Shaping a minibinder against a WGR domain-containing protein

A tyrosine on a β-strand, in a patch rich in lysines and arginines, marked the site on the target, a WGR domain-containing protein. The sequence used may be just one domain of that protein. All structures and binding effects described here were predicted by computation, not measured.

Target: METESGKTYYYELSDEKSNKFWQIIVSGNSFTTTYCRIGTDGRSTTKDWKDNAEAIKKADSQIKSKEKKGYILKKVD

Starting binder: SREYRRLRRTVRYLRRRVERAIRRGASERALIRLIRIVDREIDVVIAANVSGDDKYDDLIDDLWDLLDDLYYRIKKLRRARNQ

The 83-residue binder met the target through its second and third helices and the loop between them. Each step replaced binder residues in the parent, the best design up to that point.

1. The first replacement was leucine in place of Asp54, a third-helix residue that hydrogen-bonded to the target's Ser61. Predicted binding was improved, and this design became the parent. Leucine lay against the target's Trp49 and Gln62, while the binder's Asn49 and Asp53 gained hydrogen bonds to the target's Lys47. A nonpolar side chain probably suited the tryptophan better than a carboxylate, which is costly to strip of water.

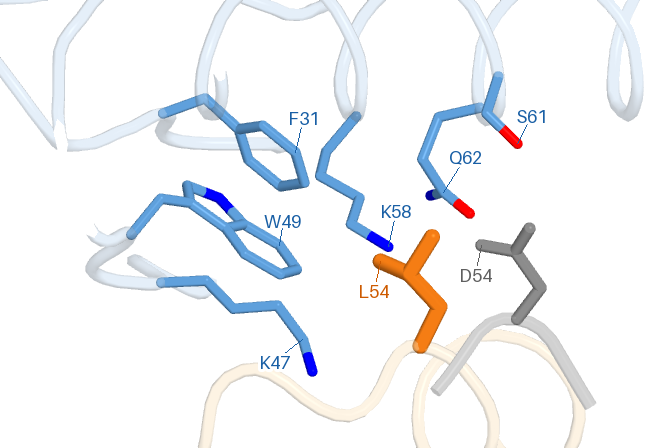
Leucine in place of Asp54 near the target's Trp49, Ser61 and Gln62, with the old side chain gray, the new one orange and target residues blue. The close-ups each come from a single predicted structure, whose polar contacts are dashed; the text follows the consensus of the predictions, so the two can differ.

2. Two third-helix positions changed: asparagine in place of Asp57, which hydrogen-bonded to the target's Tyr35 and Gln62, and aspartate in place of Tyr72, which touched its Glu16 and Lys17. Predicted affinity fell sharply. Asn57 only grazed its partners, and Asp72 kept Lys17 alone. Bringing an acid near Glu16 may have been unfavorable, but the two effects could not be separated.

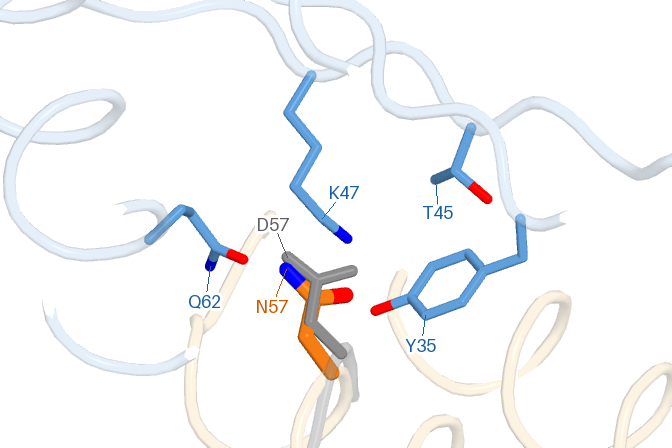
Asparagine in place of Asp57, with the target's Tyr35, Lys47 and Gln62.

3. This step put serine in place of Asp39, asparagine in place of Asp53, phenylalanine in place of Asp57 and tyrosine in place of Asp69. The aspartates had engaged the target's Arg43, Lys47, Tyr35 with Gln62, and Lys17, respectively. The combination was predicted to weaken binding. Phe57 found the target's Phe31, Lys47 and Gln62, but the other new residues made little contact. The lost salt bridges to Arg43 and Lys17 may have outweighed that packing.

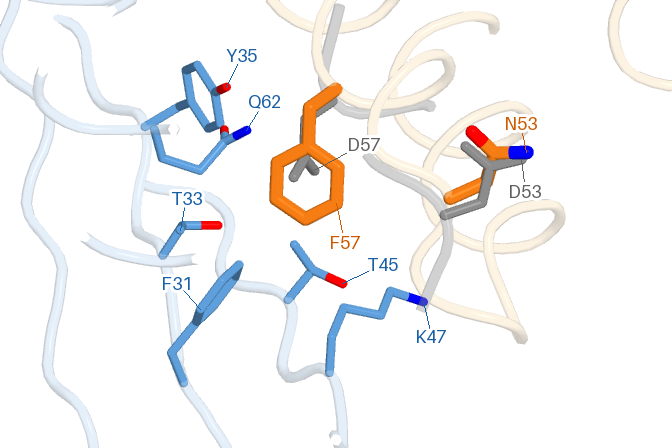
Phenylalanine in place of Asp57 and asparagine in place of Asp53, near the target's Phe31, Lys47 and Gln62.

4. Next came leucine in place of Ile46, lysine in place of Asp57, glutamate in place of Asp61 and arginine in place of Lys75. On the target, Ile46 had touched Arg43, Asp57 had bonded to Tyr35 and Gln62, Asp61 had paired with Lys66 and Lys69, and Lys75 had brushed Glu16. Predicted binding was greatly reduced, and no reliable placement emerged. Lys57 may have been repelled by this basic surface.

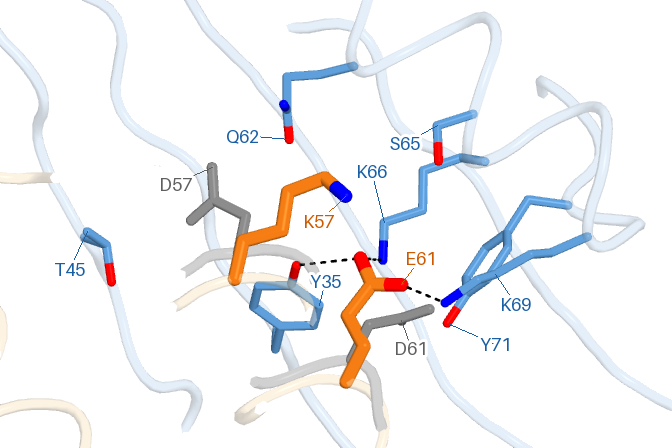
Glutamate in place of Asp61 and lysine in place of Asp57, with the target's Tyr35, Lys66 and Lys69.

5. The sole replacement was phenylalanine in place of Asp61, which rested on the target's Tyr35 and formed salt bridges with its Lys66 and Lys69. It was predicted to be severely damaging. The binder's position became uncertain, so new contacts could not be assigned. The site apparently needed a compact acid, and a bulky neutral ring offered neither the size nor the charge.

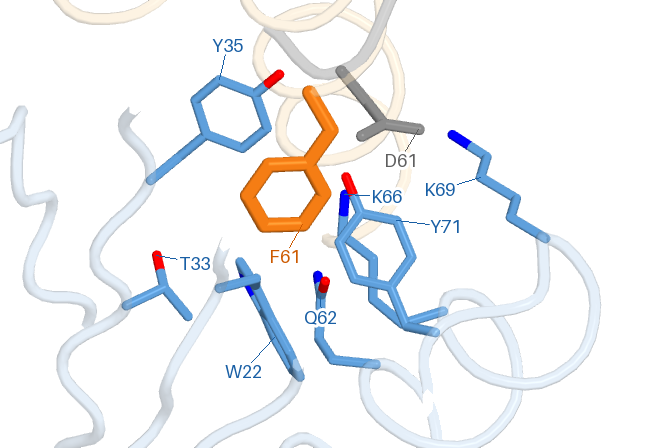
Phenylalanine in place of Asp61, with the target's Tyr35, Lys66 and Lys69.

6. The binder received tyrosine in place of Asp39, arginine in place of Ile42, asparagine in place of Ile60 and arginine in place of Asp68. Asp39 and Ile42 had met the target's Arg43, Ile60 its Tyr35, and Asp68 its Ser18, Lys20 and Arg37. These changes were predicted to destabilize the complex greatly, leaving no dependable arrangement. Both new arginines replaced residues that faced positive charges, making repulsion a plausible contributor.

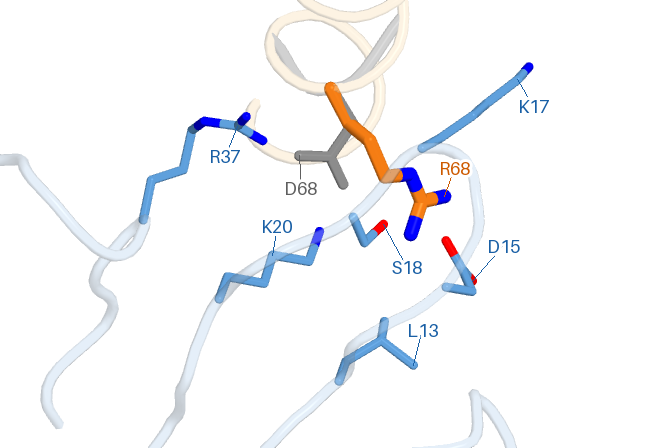
Arginine in place of Asp68, overlaid on the parent's pose, with the target's Ser18, Lys20 and Arg37.

7. This step combined serine in place of Asp39, arginine in place of Ile42, isoleucine in place of Leu54 and tyrosine in place of Asp61. The first two originals touched the target's Arg43, Leu54 its Trp49 and Gln62, and Asp61 its Tyr35, Lys66 and Lys69. Predicted affinity dropped steeply, and the binder could not be placed with confidence. Given step 5, a ring at position 61 might alone have been enough.

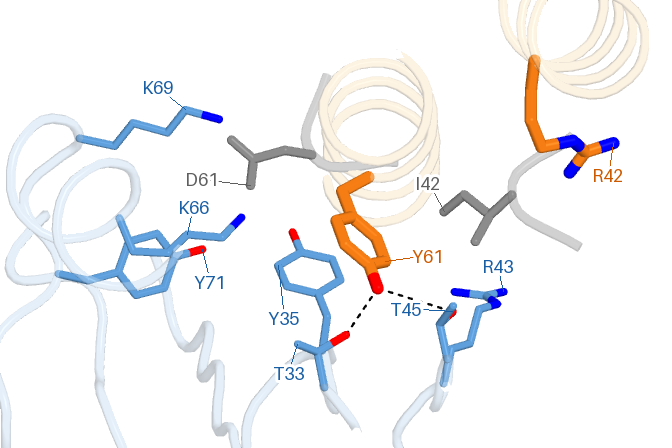
Tyrosine in place of Asp61 and arginine in place of Ile42, with the target's Arg43, Lys66 and Lys69.

8. Serine was tried in place of Tyr71, whose ring lay against the target's Arg37 from the third helix. Predicted binding was reduced. Serine scarcely reached the arginine, and the binder's loop lost its hydrogen bonds to the target's Lys47. An aromatic face can interact favorably with arginine's flat, charged end, which probably explained the ring's value.

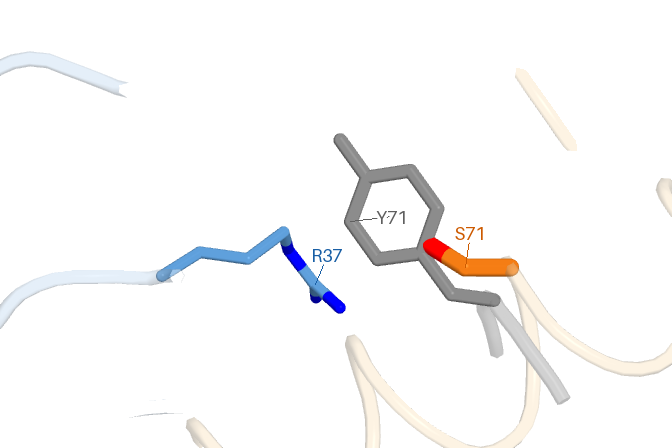
Serine in place of Tyr71, beside the target's Arg37.

9. The replacements were glutamine in place of Leu54, which touched the target's Trp49 and Gln62, and tryptophan in place of Asp68, which bonded to its Ser18, Lys20 and Arg37. Together they were predicted to weaken binding greatly. Gln54 lost Trp49. Trp68 spread over the target's Ser18, Lys20, Cys36 and Arg37, but without the hydrogen bond or salt bridges, suggesting that bulk was a poor substitute for charge.

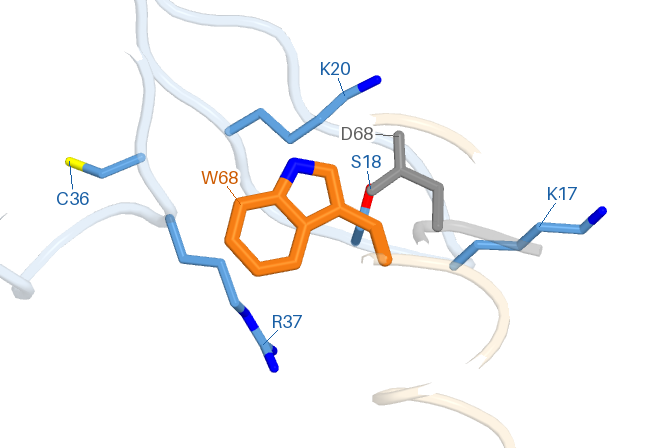
Tryptophan in place of Asp68, with the target's Ser18, Lys20, Cys36 and Arg37.

10. Arginine went in place of Leu54, the neighbor of the target's Trp49 and Gln62. Predicted affinity fell. The arginine left both partners and only skimmed the target's Ser61 and Ser65. Lost nonpolar packing, perhaps compounded by positive charge near the target's Lys47, was the likely cause.

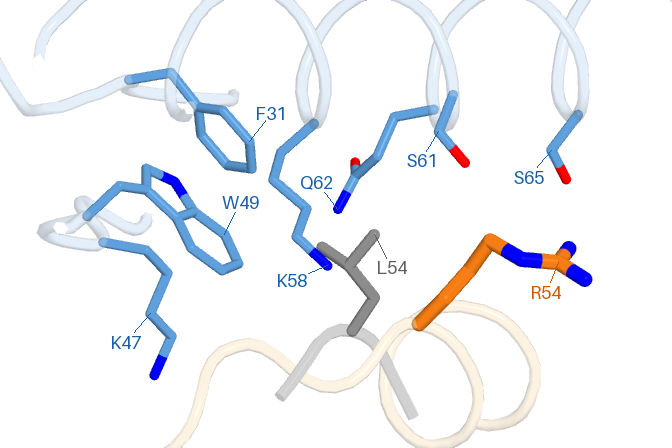
Arginine in place of Leu54, with the target's Trp49, Ser61, Gln62 and Ser65.

11. This step introduced tyrosine in place of Asp39, a second-helix salt-bridge partner of the target's Arg43, and phenylalanine in place of Trp64, which lay on its Tyr35 and Arg37. The pair was predicted to strengthen binding greatly and was carried into a new parent. Tyr39 packed against Arg43, which the binder's Asp43 still held by a salt bridge, and Phe64 settled on the target's Tyr35 and Cys36. Either a ring on the arginine or a better fit of the smaller aromatic could have driven the gain.

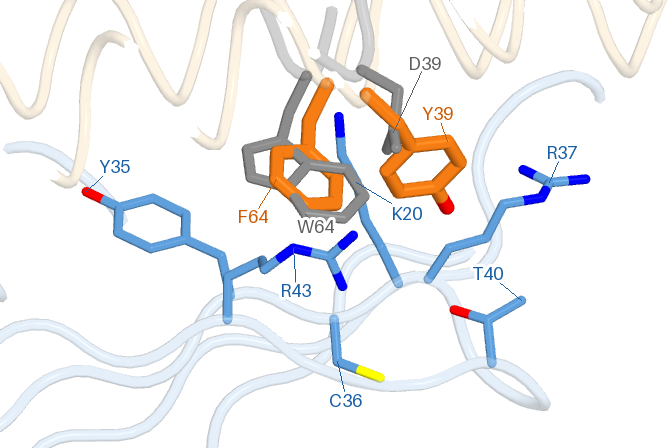
Phenylalanine in place of Trp64 and tyrosine in place of Asp39, with the target's Tyr35, Cys36 and Arg43.

12. Tryptophan in place of Tyr39, on the target's Arg43, was paired with histidine in place of Leu54, which now touched its Lys47, Trp49 and Gln62. The result was predicted to destabilize the complex. Trp39 still covered Arg43, whereas His54 made only glancing contact with Gln62. Lost packing at position 54 was the likelier explanation, as in step 10.

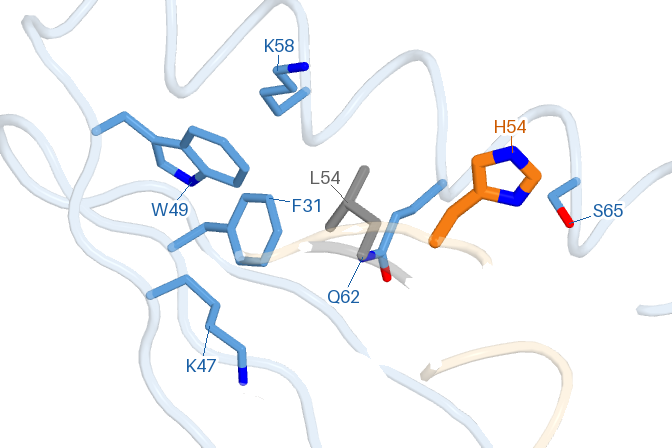
Histidine in place of Leu54, with the target's Lys47, Trp49 and Gln62.

13. The binder took glutamate in place of Asp43, valine in place of Gly52, asparagine in place of Asp57 and glutamate in place of Asp68. The aspartates had formed salt bridges with the target's Arg43, Lys47, and Lys20 with Arg37, respectively, while Gly52 brushed its Asp48 and Trp49. Predicted binding was sharply reduced. Val52 reached the target's Phe31 and Lys47, and Glu43 kept its bridge, but the bridges to Lys47 and Lys20 vanished. Glu68 also lost the hydrogen bond to the target's Ser18, hinting that length mattered as well as charge.

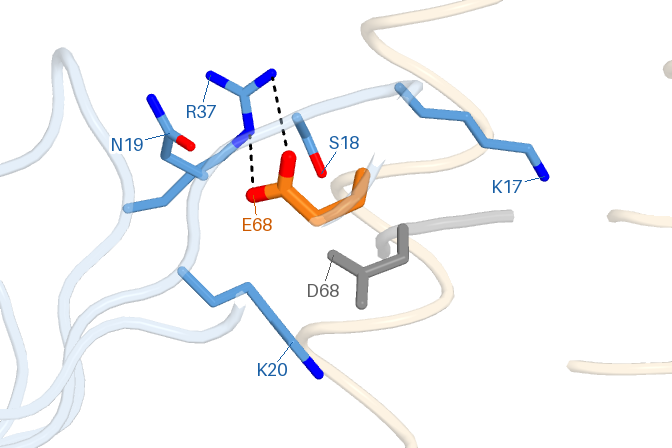
Glutamate in place of Asp68, with the target's Ser18, Lys20 and Arg37.

14. Alanine was placed at the site of Ile46, a second-helix residue resting on the target's Arg43 and Thr45. This was predicted to be highly damaging. Alanine hardly reached Thr45, and the binder's Asn49, Asp53 and Leu54 all lost contacts with the target's Lys47. The branched side chain probably both filled space against the strand and steadied the adjoining loop.

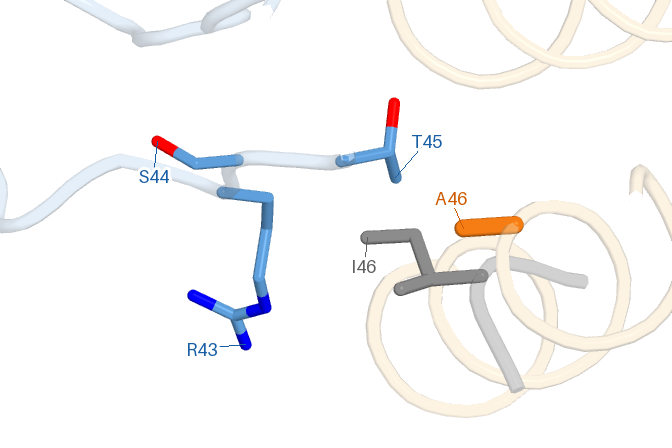
Alanine in place of Ile46, with the target's Arg43 and Thr45.

15. This step used proline in place of Asp61, which touched the target's Lys66 and Lys69, and asparagine in place of Asp68, which touched its Lys17, Ser18, Lys20 and Arg37. Predicted affinity fell steeply, with no trustworthy model of the complex. Both replacements removed a negative charge, and proline may also have distorted the third helix.

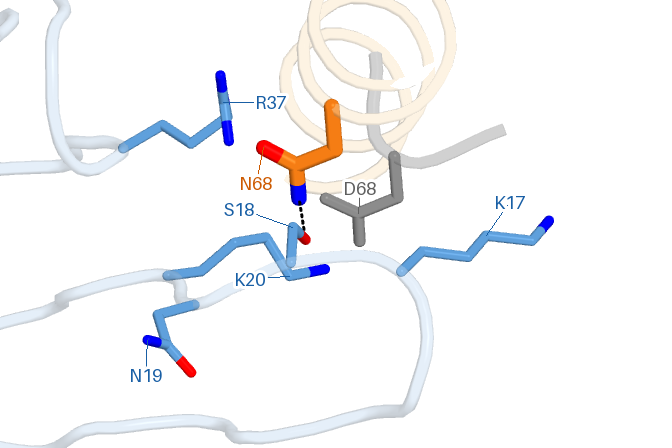
Asparagine in place of Asp68, with the target's Ser18, Lys20 and Arg37.

16. The replacements were glutamine in place of Asn49, aspartate in place of Gly52, lysine in place of Asp68 and glutamine in place of Tyr72. On the target, Asn49 had bonded to Lys47, Gly52 had brushed Asp48 and Trp49, Asp68 had bridged Lys20 and Arg37, and Tyr72 had met Glu16 and Lys17. The set was predicted to weaken binding. The binder adopted a different pose, with Gln49 bonding to the target's Tyr35 and Lys47, and Lys68 and Gln72 making no lasting contact. Charge reversal at position 68 may have helped dislodge that end of the helix.

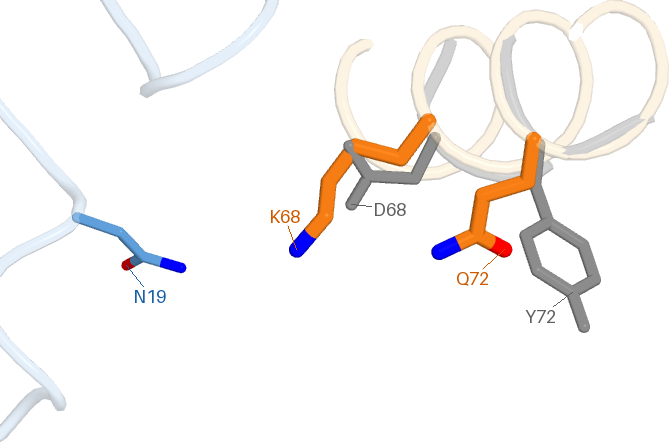
Lysine in place of Asp68 and glutamine in place of Tyr72, with the parent overlaid on the variant's pose and the target's Asn19 drawn.

17. Arginine in place of Ser51 and leucine in place of Gly52 altered loop positions beside the target's Asp48. With them came glutamate in place of Asp65, which bridged the target's Lys20 and Lys69, and glutamine in place of Asp68, which bridged its Lys20 and Arg37. Predicted binding was greatly reduced. The binder shifted, and although Leu52 gained packing and Glu65 paired with Arg37, Glu65 also approached the target's Asp15. That repulsion and the lost bridges to Lys20 probably contributed.

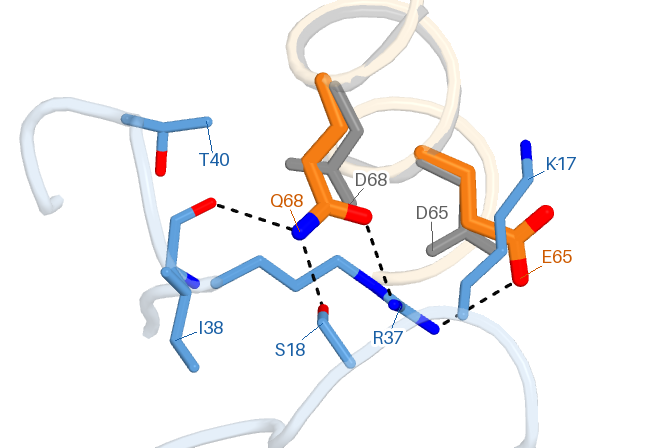
Glutamine in place of Asp68 and glutamate in place of Asp65, with the parent overlaid on the variant's pose and the target's Ser18, Arg37 and Ile38 drawn.

18. This step tested histidine in place of Gly52, asparagine in place of Asp53, methionine in place of Leu54 and asparagine in place of Asp57. Among them, the originals had touched the target's Tyr35, Lys47, Asp48, Trp49 and Gln62. Predicted binding was essentially unchanged, and the parent stayed. Met54 packed against the target's Phe31 and Lys47, Asn53 bonded to Lys47, and Asn57 kept hydrogen bonds to Tyr35 and Gln62. Position 57 thus seemed able to do without its charge, at least in this company.

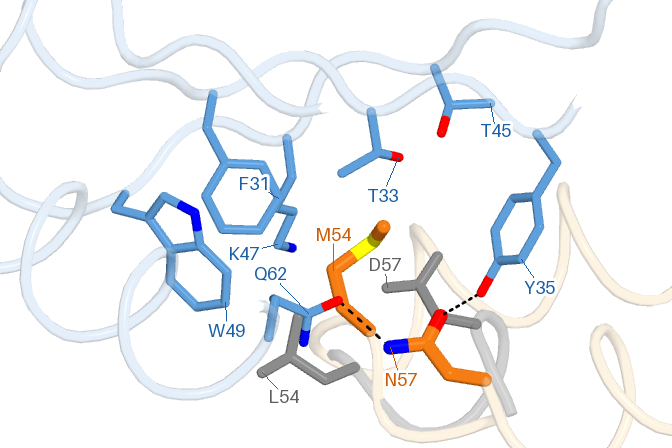
Methionine in place of Leu54 and asparagine in place of Asp57, with the target's Phe31, Tyr35, Lys47 and Gln62.

19. The binder received glycine in place of Ala48, aspartate in place of Asn49, serine in place of Asp57 and asparagine in place of Asp58. Asn49 had bonded to the target's Lys47, and Asp57 to its Tyr35, Lys47 and Gln62. The other two had no stable partner. The combination was predicted to be advantageous and was retained. Asp49 took over the salt bridge to Lys47, Ser57 hydrogen-bonded to the target's Tyr35, Gln62 and Lys66, and Asn58 reached its Ser65 and Lys69, although Leu54 left Trp49. The wider polar network may have explained the gain, but no replacement was tested alone.

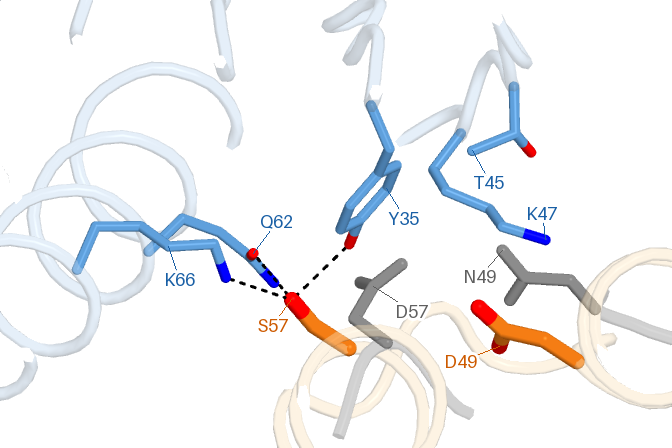
Serine in place of Asp57 and aspartate in place of Asn49, with the target's Tyr35, Lys47, Gln62 and Lys66.

The best design combined steps 1, 11 and 19. It was predicted to bind far more strongly than the starting binder, through a confidently modelled interface.

Final binder: SREYRRLRRTVRYLRRRVERAIRRGASERALIRLIRIVYREIDVVIAGDVSGDLKYSNLIDDLFDLLDDLYYRIKKLRRARNQ

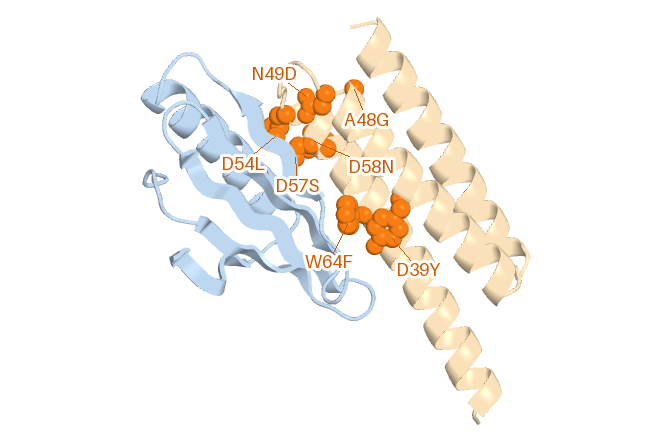
The final complex, with the target pale blue, the binder pale orange and side chains that differ from the start shown as orange spheres.

For this target, the predictions favored short acids facing its basic residues, interspersed with nonpolar packing. The binder's Asp61 met the target's Lys66 and Lys69, and Asp68 its Ser18, Lys20 and Arg37. Every variant that changed either lost predicted affinity, although Asp68 was never replaced alone. The binder's Asp43, Asp49, Asp65 and Asp69 added salt bridges to the target's Arg43, Lys47, Lys20 and Lys17, respectively.

Single replacements supported a large nonpolar side chain at binder position 46, leucine at 54 and an aromatic ring at 71. Evidence from combinations favored tyrosine at 39 against the target's Arg43, phenylalanine at 64 beside Ile60 on the target's Tyr35, tyrosine at 72, and small hydrogen-bonding residues at 57 and 58. The predictions argued against adding positive charge opposite the target's lysines and arginines, exchanging the aspartates at 61 and 68 for rings or longer acids, and shrinking the side chains at 46 and 71.